Student: What surface of the target, a winged helix-turn-helix transcriptional regulator from Alphaproteobacteria, does this nanobody cover?

Target: MTALYDEALAPIGVTVAQFSLLRHVQRMAPVSLSDLATSMGLDRSTVGRNTKLLERTKLLATIPGEDLRESTVVLTKRGARALAEGAPLWEQAQARIGAVLGEDGKRSLKRLMTAV

Starting nanobody: QVQLVESGGGLVQAGGSLRLSCAVSGRTSSSLYGGWFRQAPGKEREFVATINLRGGSTLYADSVKGRFTISRDTAKNMVFLQMNSLKIEDTALYYCAVGELWVDDDDYTVVGYDYWGQGTQVTVSS

The two are predicted to dock like this:
Amino acid sequence: MTALYDEALAPIGVTVAQFSLLRHVQRMAPVSLSDLATSMGLDRSTVGRNTKLLERTKLLATIPGEDLRESTVVLTKRGARALAEGAPLWEQAQARIGAVLGEDGKRSLKRLMTAV
Amino acid sequence: QVQLVESGGGLVQAGGSLRLSCAVSGRTSSSLYGGWFRQAPGKEREFVATINLRGGSTLYADSVKGRFTISRDTAKNMVFLQMNSLKIEDTALYYCAVGELWVDDDDYTVVGYDYWGQGTQVTVSS
Repeated sequence: MTALYDEALAPIGVTVAQFSLLRHVQRMAPVSLSDLATSMGLDRSTVGRNTKLLERTKLLATIPGEDLRESTVVLTKRGARALAEGAPLWEQAQARIGAVLGEDGKRSLKRLMTAV
Repeated sequence: QVQLVESGGGLVQAGGSLRLSCAVSGRTSSSLYGGWFRQAPGKEREFVATINLRGGSTLYADSVKGRFTISRDTAKNMVFLQMNSLKIEDTALYYCAVGELWVDDDDYTVVGYDYWGQGTQVTVSS
């Protein structure tokens, strides 16, 4: 399943897991890695690794938070653009898979995509 | 169309407090963030504070941390800025904005806001 979404998102250079992380950041920013991990149901090391990857490609930025021991994550302009360009690609993949799988299959895929 | 109207500016002595208000009217369904920016004469407009209108998380410029508090009333479509311990260098025209939150790729300047008010003047005297 993730391979189908990863293929659909290839034009914008992110995996579905990275796209999901960008969507969470868009909704929650400014957000700590701890809060992001809690919201996504992932451990902080997994979120930390993907955040580092997205920083290297300049899709996210970490900035000092109120507590200097914890970084705060926000989108960059490039990250916001990636979400905007990726949304129709993701929607097209959803529609194709939904046409094959029906409503129960769509619900299963949505749970998988939000879990990352 | 979206309109933002700031109020609450004025003249205040250093060390004093002011509370700015921003009334947001019109359709803003795609706008997730409220923010305050300021511009002193002869300077570039600078970021002051932002609040996630849904979740309430905030971000402040270093120059105002601990002195300013941004808040919102989602039922009334209002954004507020409580300014305490005001300094002379806080003198500026203060703008309310709503939109999306992101930073510039290179210098991390806060950008992304789509709608802006006309501004309210804050003047801090010695």

Tutor: It covers a helix end and the following loop, along with neighboring strands and the start of another helix. All structures and effects on binding here are computed, and none has been checked by experiment. Numbering runs sequentially along each chain, without an antibody scheme.

Student: What does Asn52→Tyr do in the binder's CDR2?

Tutor: Asn52 hydrogen-bonds to the target backbone at Arg27 and Ala29. The variant greatly underperforms the starting design in silico. It has no reliable placement, probably because a bulky ring cannot fit where the short amide reaches the backbone.

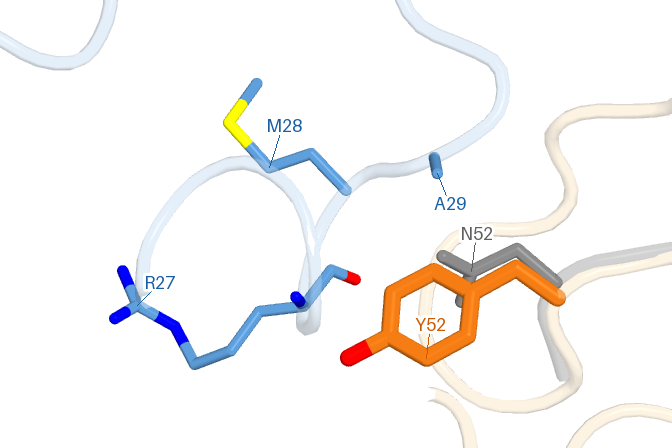
Asn52→Tyr, with the old side chain gray, the new one orange, and target Arg27, Met28 and Ala29 blue. Each close-up shows one of several predicted models, with close polar atoms joined by dashes; the description keeps to bonds found in a majority of the models.

Student: And Leu59→Val, also in CDR2?

Tutor: Leu59 rests against target Pro30 and Ile63. This substitution is computed to be strongly unfavorable, and the binding arrangement becomes uncertain. Valine is still hydrophobic, but may be too short to reach that patch.

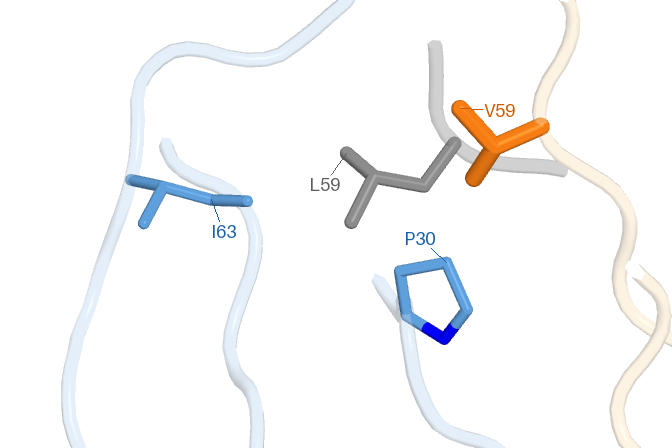
Leu59→Val beside target Pro30 and Ile63.

Student: What about Leu59→Asn, at the same contact with Pro30 and Ile63?

Tutor: It also underperforms by a wide margin in silico, with no dependable pose. Asparagine is close to leucine in size but polar, so the two rounds suggest that both reach and hydrophobicity matter.

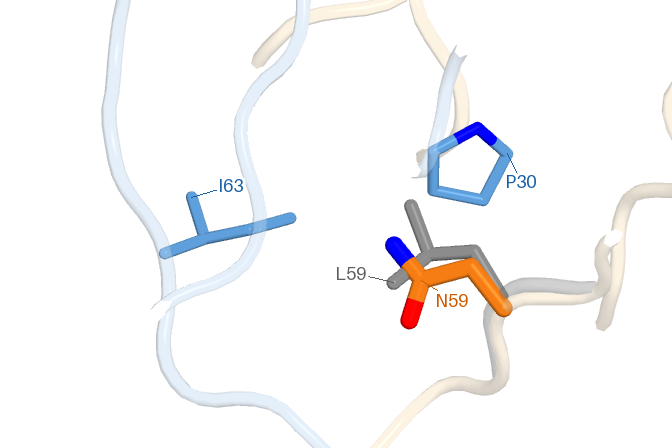
Leu59→Asn beside target Pro30 and Ile63.

Student: How does Gly55→Arg fare in CDR2?

Tutor: Gly55 has no consistent target contact. The variant outperforms the start in silico and becomes the running best. Arg55 lies against target Met28, hydrogen-bonds to its backbone and forms a salt bridge with Asp35, although binder Ser57 loses its bond to Met28. The long, positive side chain probably helps by reaching an unused acidic partner.

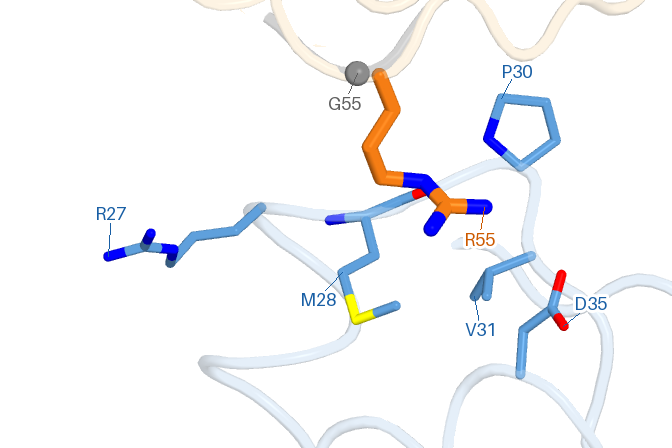
Gly55→Arg with target Met28, Pro30, Val31 and Asp35.

Student: With Arg55 carried forward, what happens with Asp106→Tyr in CDR3?

Tutor: Asp106 forms a salt bridge with target Lys58. The change is computed to be roughly neutral and is not kept. Tyr106 finds no lasting partner, while binder Thr58 gains a hydrogen bond to target Glu66. That may compensate, or the bridge may contribute little.

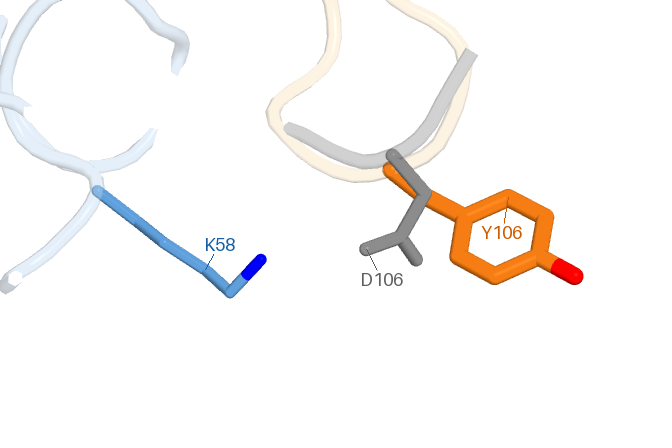
Asp106→Tyr near target Lys58.

Student: Suppose Leu32→Asn, Asn52→Thr and Asp106→Glu come together?

Tutor: Leu32, in CDR1, grazes target Gln26 and Arg27; Asn52 bonds to the target backbone, and Asp106 pairs with Lys58. The combination heavily underperforms the running best in silico and cannot be placed reliably. Losing Asn52 is a plausible cause, given the tyrosine result, but this round cannot separate the three.

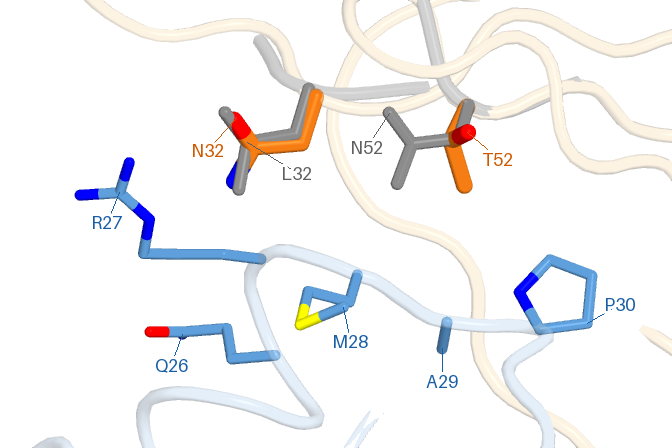
Asn52→Thr and Leu32→Asn along target Gln26 to Pro30.

Student: What about Leu101→His in CDR3?

Tutor: Leu101 sits against target Ala29. The substitution is computed to be unfavorable. His101 only brushes target Val74, suggesting that the flat, polar ring fails to replace leucine's packing.

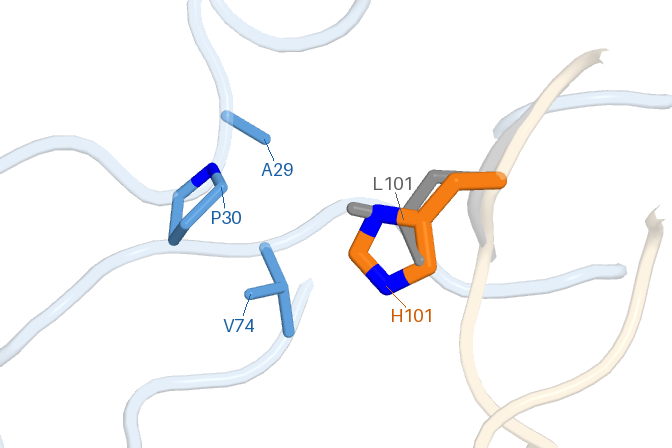
Leu101→His with target Ala29, Pro30 and Val74.

Student: And next door, Glu100→Gly?

Tutor: Glu100 makes only glancing contact with target Gln26. The variant underperforms in silico. Gly100 has no stable contact, and binder Asn52 gains a bond to the backbone of target Met28. These contacts don't explain the decline; glycine may make CDR3 too flexible.

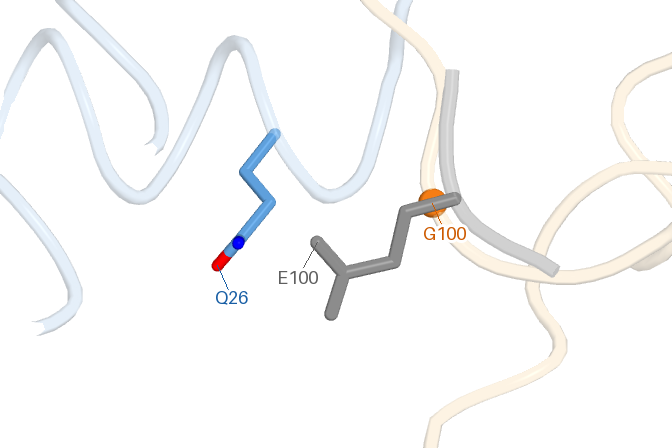
Glu100→Gly near target Gln26.

Student: Back in CDR2, what does Ser57→Phe do?

Tutor: Ser57 nestles against target Pro30 and hydrogen-bonds to its backbone. This is computed to be very unfavorable, and no trustworthy pose emerges. Phenylalanine removes the hydroxyl and probably crowds the target loop.

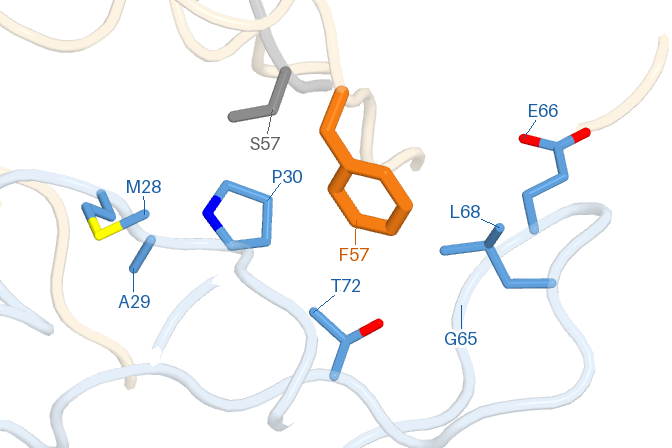
Ser57→Phe with target residues including Met28, Pro30 and Glu66.

Student: How about Tyr33→Phe, Leu59→Ser and Tyr108→Arg together?

Tutor: Tyr33, in CDR1, bonds to the backbone of target Gln26 and Ala29 and leans on Ala29. Leu59 covers target Pro30 and Ile63, and Tyr108, in CDR3, meets target Ala61. The trio underperforms severely in silico, leaving the pose unresolved. Shrinking Leu59 could be enough, so the separate costs of losing Tyr33's hydroxyl and Tyr108's ring are unknown.

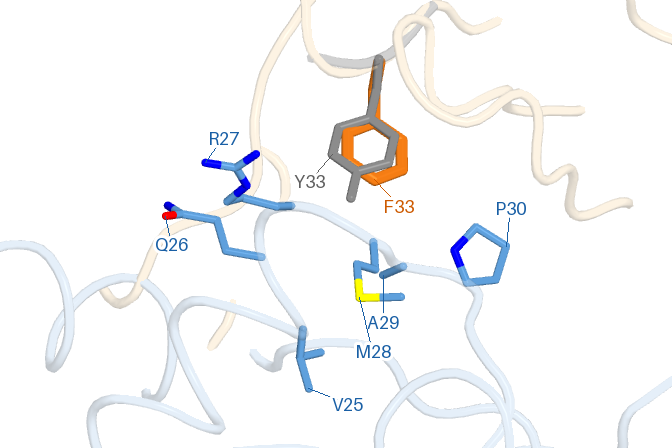
Tyr33→Phe along target Val25 to Pro30.

Student: What comes of Val103→Thr with Asp104→Val in CDR3?

Tutor: Val103 touches target Val74 and Thr76 and makes backbone-to-backbone hydrogen bonds with Leu75 and Lys77; Asp104 has no regular partner. The pair outperforms the running best in silico, and both join Arg55. Val104 now takes over the Val74 contact and the Leu75 backbone bond, while Thr103 lies along Leu75, Thr76 and Lys77.

Nearby, binder Trp102 leaves target Leu75 and Thr76 and gains Ala29, Leu101 shifts from target Ala29 to Gln26, and Arg55 adds contact with target Val31. Two beta-branched residues, which favor an extended backbone, may seat the loop better along the target strand, though neither can be credited alone.

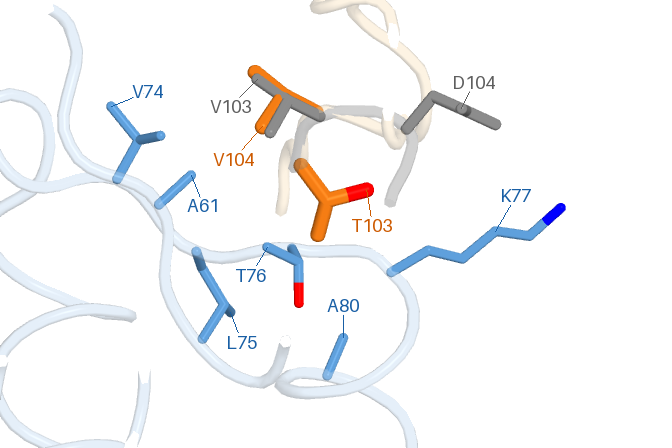
Val103→Thr and Asp104→Val along target Val74 to Lys77.

Student: From there, what about Glu100→Pro and Val111→Gly?

Tutor: Neither CDR3 residue holds a target contact at this stage. The variant performs about the same in silico, so the running best stands. The replacements also stay clear of the target, which may explain the tolerance, although binder Tyr108 loses a contact with target Ile63.

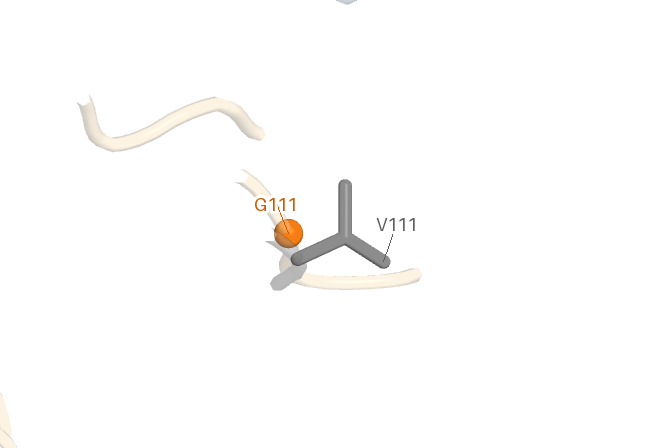
Val111→Gly, with no target residue near enough to draw.

Student: What does Thr103→Gly do?

Tutor: Thr103 lies against target Leu75, Thr76 and Lys77. Removing its side chain is computed to be unfavorable. Gly103 merely skims Leu75, so lost packing and a looser backbone are likely reasons.

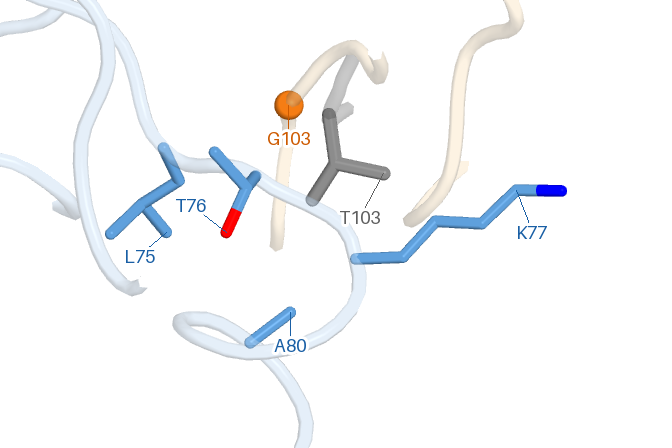
Thr103→Gly with target Leu75, Thr76, Lys77 and Ala80.

Student: And Arg55→Leu, Thr103→Val and Val104→Asp in one round?

Tutor: Arg55 bonds to the backbone of target Met28 and Pro30, contacts Met28 and Val31, and pairs with Asp35. Thr103 and Val104 line the target from Val74 to Lys77. The variant sharply underperforms in silico. Leu55 keeps only the Met28 packing, Val103 resumes its earlier contacts, and Asp104 is again unpartnered. Undoing the CDR3 pair probably costs something, and losing arginine's polar contacts may add to it.

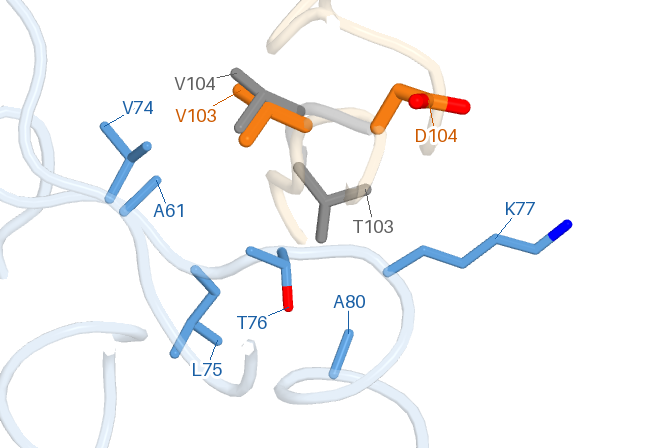
Thr103→Val and Val104→Asp along target Val74 to Lys77.

Student: What happens with Leu101→Gln, Thr109→Asn and Val111→Gly?

Tutor: Leu101 now rests on target Gln26, while the other two CDR3 residues have no persistent contact. The set is computed to be favorable, and all three are kept. Gln101 hydrogen-bonds to Gln26, while Asn109 and Gly111 remain unengaged. Binder Tyr33 gains a bond to the backbone of target Met28, and Asp106 a salt bridge with target Arg78. Matching one amide with another is a plausible reason, but no variant isolates it.

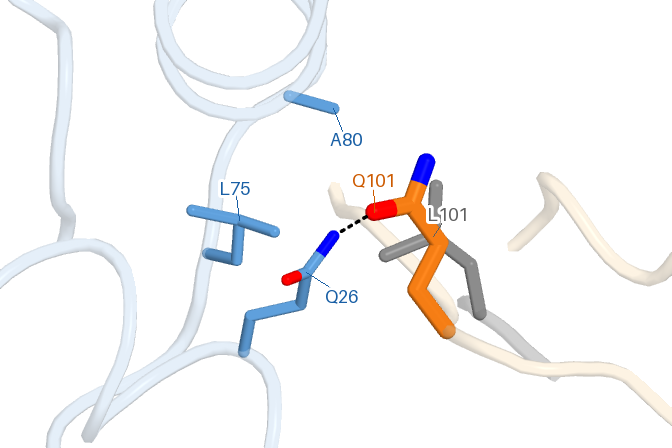
Leu101→Gln with target Gln26, Leu75 and Ala80.

Student: Which design is best overall?

Tutor: That one, which far outperforms the start in silico and has a confidently predicted interface. It carries Gly55→Arg, Leu101→Gln, Val103→Thr, Asp104→Val, Thr109→Asn and Val111→Gly.

Its sequence: QVQLVESGGGLVQAGGSLRLSCAVSGRTSSSLYGGWFRQAPGKEREFVATINLRRGSTLYADSVKGRFTISRDTAKNMVFLQMNSLKIEDTALYYCAVGEQWTVDDDYNVGGYDYWGQGTQVTVSS

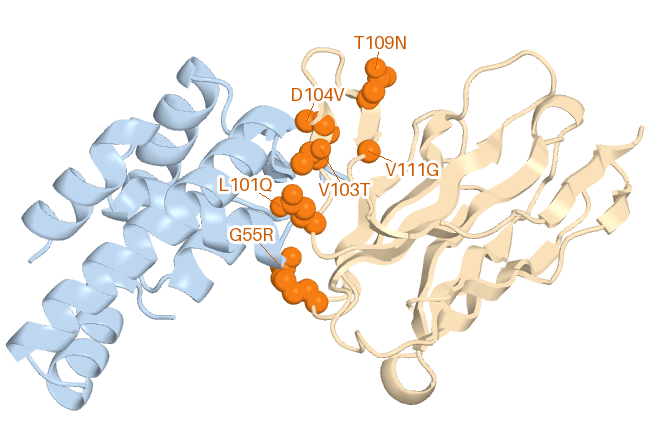
The final complex, with the target pale blue, the binder pale orange and the changed side chains as orange spheres.

Student: So what does this target want from a binder?

Tutor: The predictions favor hydrogen-bonding side chains facing the target backbone from Gln26 to Pro30: binder Tyr33, compact Asn52 and Ser57, and long, positive Arg55, which also reaches target Asp35. They favor a leucine-sized hydrophobe at binder position 59, over target Pro30 and Ile63.

In CDR3, they favor Thr103 with Val104 along target Val74 to Lys77, and possibly an amide at 101 facing target Gln26. Binder Trp102 and Tyr108 supply aromatic packing, though neither is tested alone. The models argue against bulky rings at binder positions 52 and 57, shorter or polar residues at 59, histidine at 101, and glycine at 100 or 103.